Interface edits in a minibinder against a DUF5615 domain-containing protein

Target, a bacterial DUF5615 domain-containing protein: MKLLFDQNLSRKLVIRLADVLPGSSHVQLHGLTEADDSEIWEFAKAQNFCIVTQDADFAERSRLYGAPPKVIWLRCGNAPTTTVERILRAGVEIIQQFIDSTLLDCLELY

Starting binder: SEEEERARYQASAILAFRRESLLKLRALRRKAAAGEPDEAERDVEELRRTFLKIFEGVKRKGTEPARELAARLIDEFNAEVDEVLRFVRSLQ

Predicted starting complex, target first:
Amino acid sequence: MKLLFDQNLSRKLVIRLADVLPGSSHVQLHGLTEADDSEIWEFAKAQNFCIVTQDADFAERSRLYGAPPKVIWLRCGNAPTTTVERILRAGVEIIQQFIDSTLLDCLELY
Amino acid sequence: SEEEERARYQASAILAFRRESLLKLRALRRKAAAGEPDEAERDVEELRRTFLKIFEGVKRKGTEPARELAARLIDEFNAEVDEVLRFVRSLQ
């Protein structure tokens, strides 16, 4: 399972985290830049992606419908891309186990 | 410092995983009560294995605050699992 960054996160995260989270992608790379949340949700489900987002809506969908798809909710506010990278890098082992798990739906990172 | 920042983010990720695991544990208790105690029992045991695998890894390789936190959280989570398993097994 690979990460999919939503439209509100920088596409640069794909390259900047390639050493620890290889094969991550961004909605822009799949023609989903203007897609609504339902379209992104169904795409991530079908393609076995974990959605990474700053938006509470995907976390709310996760609580309602469960995985798939898994959701990582970044509760860091409007943080710069370098901060988002540091959060994800520091939590890489936890994230890897979360995305490999069969039972867990949503991970809220600060 | 950079090291202190990394330790804070790692601890936050550990607590996030714990929170999600406890939410799932409560959901599995409800699943057993809704008539699926055998499947719920298997899922609780898998959840425990997942939790221990991660947090034993943190104990080996984490920052010092994360290692101490992981040790405490393992004991606490096992106690929660044991209580849920007692309930689930009472339905079998």

Every structure and every effect on binding described here came from computation, not from an experiment.

1. The first variant modeled was R6I, Y9Q and K53L, and it appeared to impair binding severely relative to the starting design, which remained the reference. The binder's Gln9 still lay against target Arg86 and Ile87, Leu53 still met target Gln97, and position 6 stayed marginal. Binder Glu20 lost its hydrogen bond to the backbone of target Asp105, but little at the edited sites explained so large a drop.

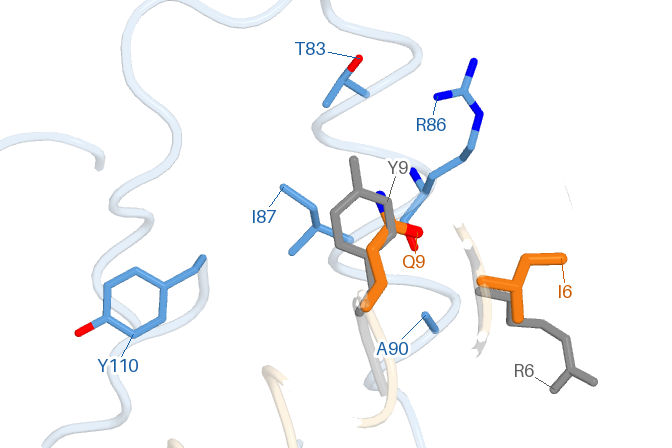
Y9Q and R6I near target Arg86, Ile87 and Ala90, with old side chains in gray, new ones in orange and target residues in blue. In every panel, a dashed line is a polar contact in that particular model; some don't hold up in repeat predictions, and the text doesn't count them.

2. Predicted affinity following E20R and E46Q turned out far lower. In the reference, binder Glu20 formed a salt bridge with target Arg63 and hydrogen bonds to the backbone of Asp105 and Cys106, while binder Glu46 hydrogen-bonded to target Thr102. The variant could not be placed reliably on the target, so the loss of those interactions was only a plausible cause.

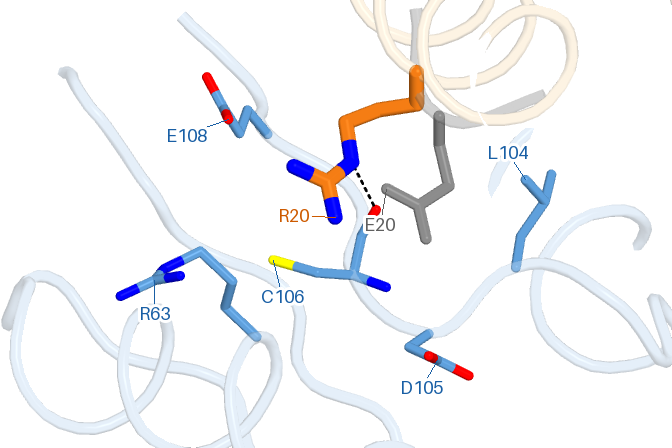
E20R beside target Arg63, Asp105, Cys106 and Glu108.

3. For Q10E, E20K and I54L, computed binding was much weaker. Binder Lys20 paired with target Glu108 but gave up the backbone hydrogen bonds and the bridge to target Arg63. Binder Glu10 remained peripheral, and Leu54 reached target Ile94 as well as Gln97. The new salt bridge may have been a poor trade, since a lysine cannot accept hydrogen bonds from backbone amides as a carboxylate can.

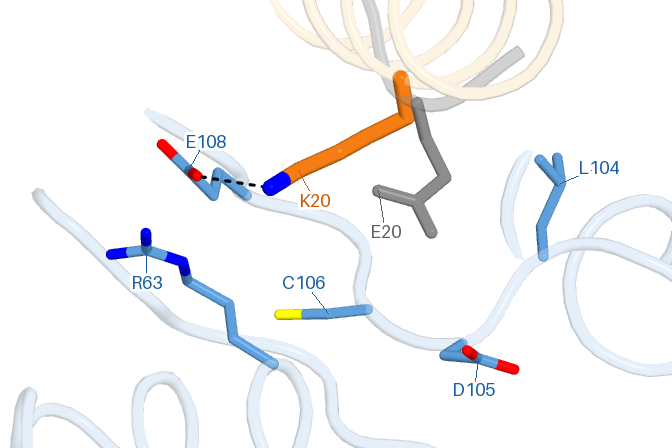
E20K with target Arg63, Asp105, Cys106 and Glu108.

4. Modeled together, E5F, E20D and K53Y appeared to weaken binding greatly. No dependable binding arrangement emerged, leaving the new contacts unknown. Phenylalanine could not have kept binder Glu5's salt bridge with target Arg86, and aspartate, a methylene shorter than glutamate, may have fallen short of the target backbone.

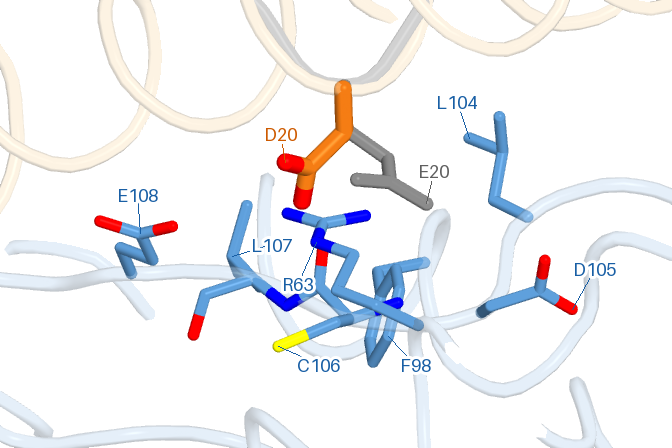
E20D, overlaid on the earlier design's pose, near target Arg63, Asp105 and Cys106.

5. After A13Y and R19Y, predicted affinity came out far lower. Binder Ala13 had rested against target Ile94. Tyr13 spread across target Ile87, Ala90, Gly91, Ile94 and Leu109, but binder Ile14 and Phe17 came away from Ile94, suggesting that the ring crowded its neighbors. Binder Tyr19 also lacked the arginine's salt bridge with target Glu108.

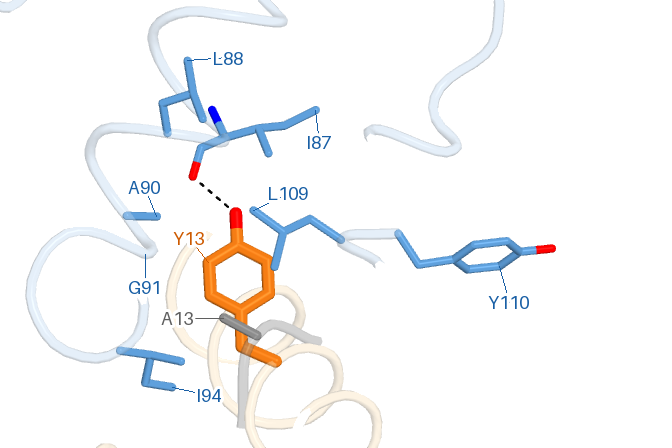
A13Y among target Ile87, Ala90, Gly91, Ile94 and Leu109.

6. For R19E, D43E and E46G, modeled binding was sharply lower. Binder Glu43 kept its contact with target Leu103, whereas Gly46 had no side chain to meet Leu103 or hydrogen-bond to target Thr102. Reversing the charge at binder position 19 also removed the bridge to target Glu108. This variant alone could not separate those losses.

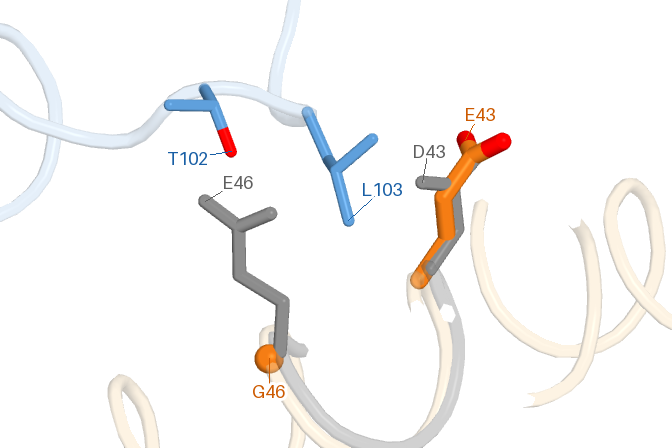
E46G and D43E next to target Thr102 and Leu103.

7. The edits modeled here were Y9L, A16G and K61R, and they appeared to enhance binding. Binder Leu9 retained target Arg86 and Ile87 and added Ala90, perhaps because a compact aliphatic side chain fitted that helical surface more closely. Binder Arg61, in a loop, formed a salt bridge with target Glu93 where lysine had made no lasting contact, while Gly16 largely let go of target Leu107. No edit could be credited alone, and all three were carried into the new reference.

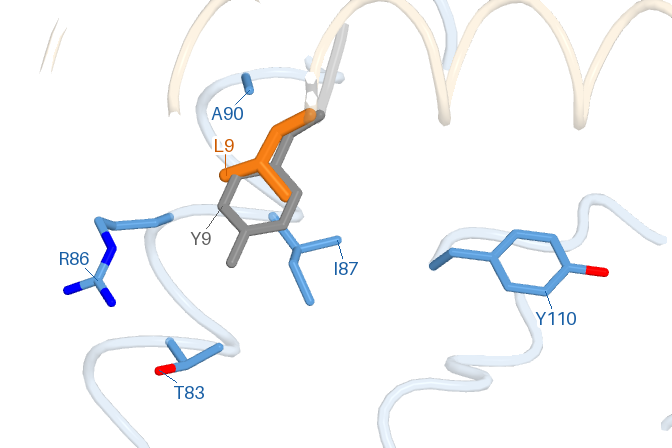
Y9L against target Arg86, Ile87 and Ala90.

8. Computed affinity following L9Y and E20K turned out much lower. Restoring the binder's tyrosine removed the contact with target Ala90, and Lys20 again exchanged backbone hydrogen bonds for a bridge to target Glu108. Binder Glu20 had no salt bridge with target Arg63 in this reference, which suggested that any advantage it held lay in the backbone bonds and nearby packing.

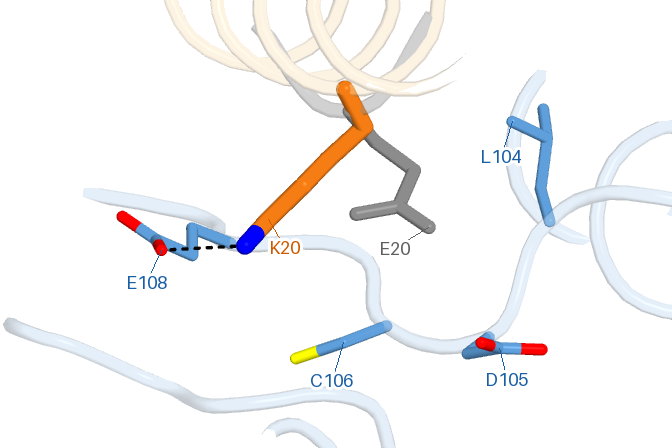
E20K alongside target Leu104, Asp105, Cys106 and Glu108.

9. With A13R, F17V and R19N, binding was predicted to be far weaker. Binder Phe17 had covered a hydrophobic patch of target Ile94, Phe98, Leu104 and Leu107, which the smaller valine only grazed. Binder Asn19 lost the bridge to target Glu108. Arg13 found extra contacts, including a hydrogen bond to the backbone of target Ala90, but these apparently did not compensate.

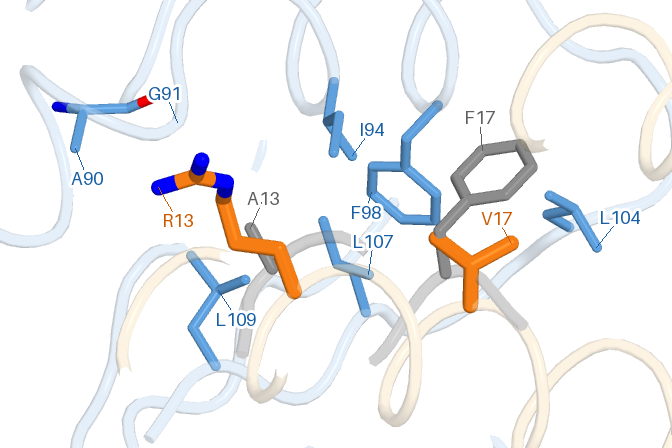
A13R and F17V with target Ala90, Ile94, Phe98, Leu104 and Leu107.

10. In the model, E20F, L47V and R61D appeared to impair binding heavily. Binder Phe20 leaned on target Cys106 and Glu108 without the glutamate's hydrogen bonds. Asp61 lost the binder's pairing with target Glu93, as expected when an acid replaces a base. Binder Val47 made firmer contact with target Leu103, seemingly too little to offset the polar losses.

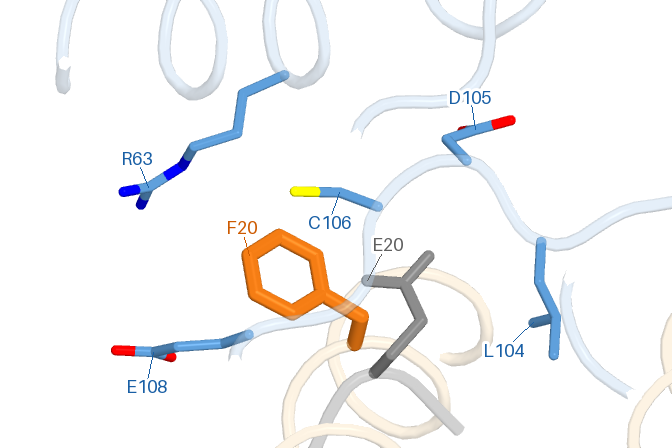
E20F near target Asp105, Cys106 and Glu108.

11. Expected affinity after E20R, E46D and K53R was far lower. Binder Arg20 turned to target Glu108 and left the backbone bonds unmade, much as lysine had. The shortened binder Asp46 lost target Thr102 and scarcely reached Leu103. A new hydrogen bond from binder Arg53 to target Gln97 did not rescue the combination.

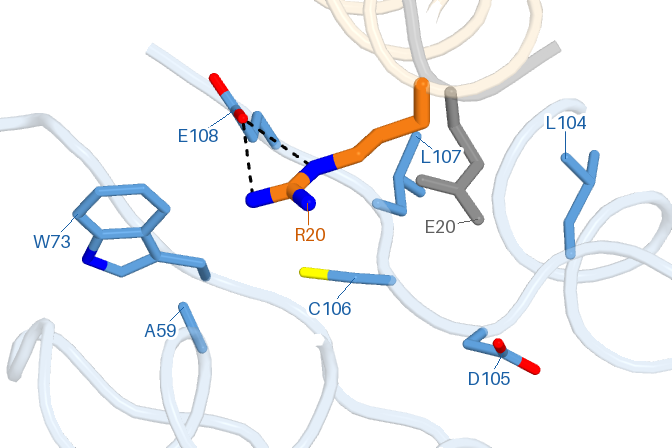
E20R with target Leu104, Asp105, Cys106 and Glu108.

12. For E20D, L47H and K53R, predicted binding was much lower. As with the earlier Asp20 variant, the binder's placement was too uncertain to read contacts from. The repeat hinted that a negative charge at position 20 was insufficient without glutamate's reach, although other edits were present both times.

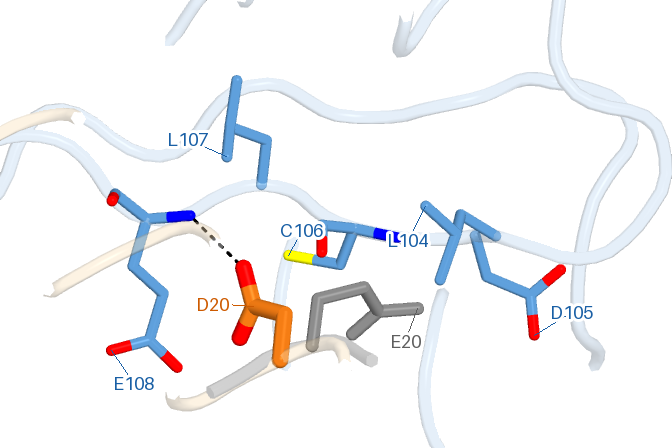
E20D beside target Leu104, Asp105 and Cys106.

13. Modeling I14V with G57A appeared to leave binding essentially unaffected. Binder Val14 still met target Ile94, so the extra carbon of isoleucine seemed dispensable. Binder Gly57 had only brushed target Glu93, and Ala57 made no persistent contact. Neither edit was kept from this variant.

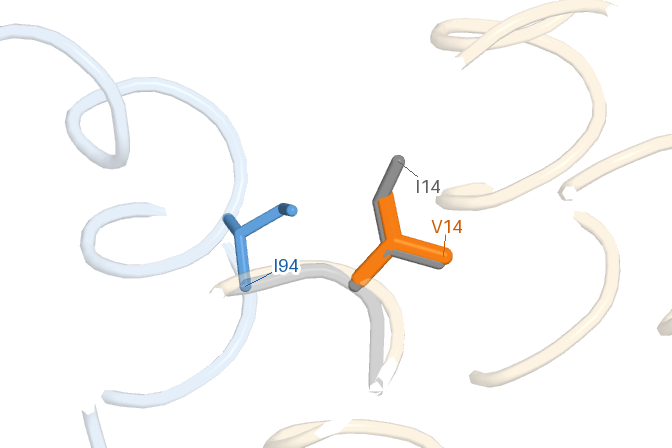
I14V against target Ile94.

14. Predicted affinity following E20R and K24Q turned out far lower. This time binder Arg20 hydrogen-bonded to the backbone of target Cys106 while bridging to Glu108, but it lost target Leu104 and Asp105. Binder Gln24 preserved the lysine's backbone bond to target Leu103 yet also lost Leu104. Together the edits probably loosened the hold on this target loop.

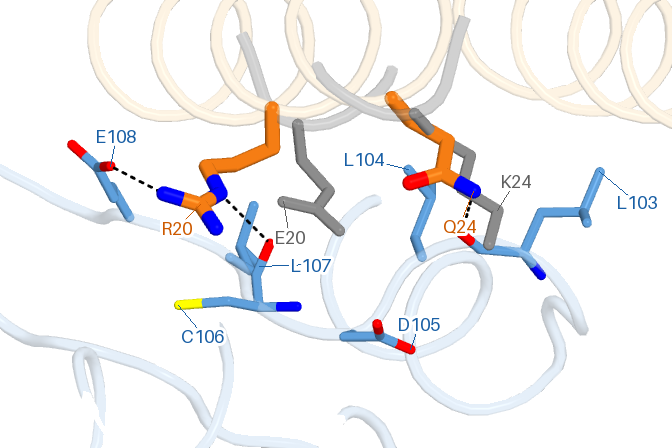
E20R and K24Q along target Leu103 through Glu108.

15. For S12R and R19E, computed binding was about steady, and the reference stayed the same. Binder Arg12 lay against target Tyr110, replacing the serine's hydrogen bond to that residue's backbone, while Glu19 lost the bridge to target Glu108. Either both changes mattered little, or a gain at one site canceled a loss at the other.

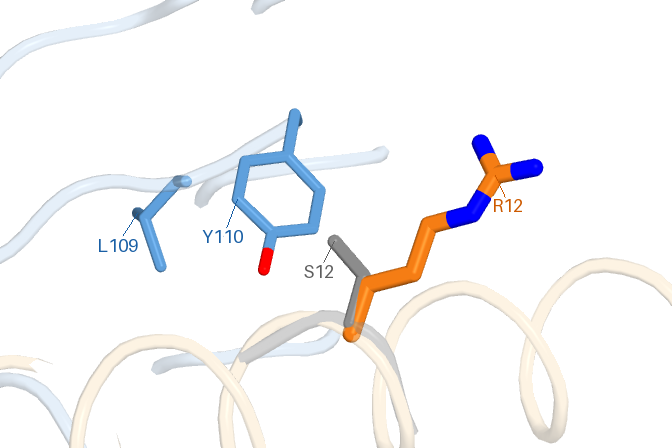
S12R near target Leu109 and Tyr110.

16. The pair modeled here was S12R and G57A, and it appeared to enhance binding, making this the new reference. Binder Arg12 again rested on target Tyr110, now with binder Arg19 intact. Ala57 only skimmed target Glu93 and Gln97, but alanine favors a helix more than glycine does and may have steadied the binder's second helix, where Ile54 gained contact with target Ile94. Each edit had earlier been part of a neutral pair, so their separate shares remained unclear.

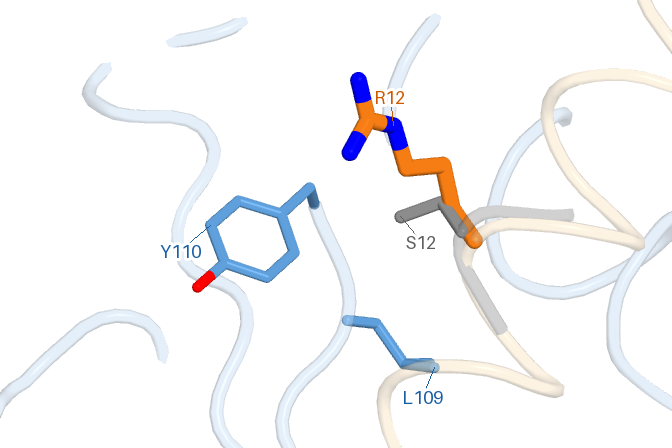
S12R beside target Leu109 and Tyr110.

17. Following R12K, E20L and A57L, predicted affinity turned out lower, and the edits were dropped. Binder Lys12 kept target Tyr110, and Leu57 reached target Glu93. Binder Leu20 lost the backbone hydrogen bonds but nestled among target Phe98, Leu104, Cys106 and Leu107. That hydrophobic contact may explain why the decline was milder than in the other variants that replaced Glu20.

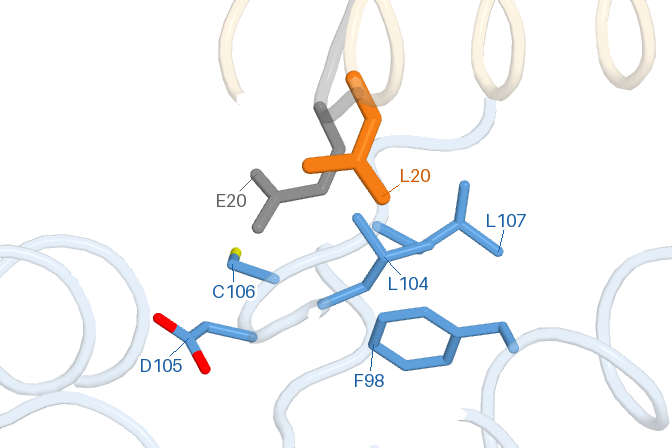
E20L among target Phe98, Leu104, Cys106 and Leu107.

The best design overall was variant 16, which carried Y9L, S12R, A16G, G57A and K61R. It was predicted to bind far better than the starting design, and its interface was modeled with confidence.

Final binder: SEEEERARLQARAILGFRRESLLKLRALRRKAAAGEPDEAERDVEELRRTFLKIFEAVKRRGTEPARELAARLIDEFNAEVDEVLRFVRSLQ

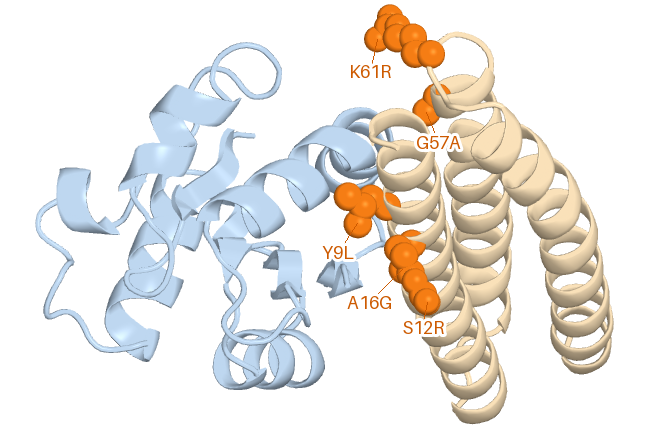
The final complex, with the target in pale blue, the binder in pale orange and side chains that differ from the start as orange spheres.

The predictions most consistently favored glutamate at binder position 20, where it reached the backbone of target Asp105 and Cys106 despite the like charge nearby. Every variant that replaced it fared worse, though none changed it alone. They also favored a hydrophobic center, with binder Phe17 over target Ile94, Phe98 and Leu104, and a small Ala13, isoleucine or valine at 14, and Ile54 gathered around target Ile94.

Toward the edges, the preferred binder set Leu9 against target Arg86, Ile87 and Ala90, Arg12 against target Tyr110, and Arg19 opposite target Glu108. Binder Lys24, Asp43 and Glu46 flanked target Leu103, and Lys53 met target Gln97. Binder Gly16, Ala57 and Arg61 arrived in improved variants but were not among the final design's firm contacts, so their value was less certain.

The predictions disfavored combinations that swapped the binder's Glu20 for a basic, shorter or hydrophobic side chain, put bulk at position 13, shrank Phe17 or trimmed Glu46. New contacts did not appear to make up for a weakened hydrophobic center or a looser hold on the target backbone.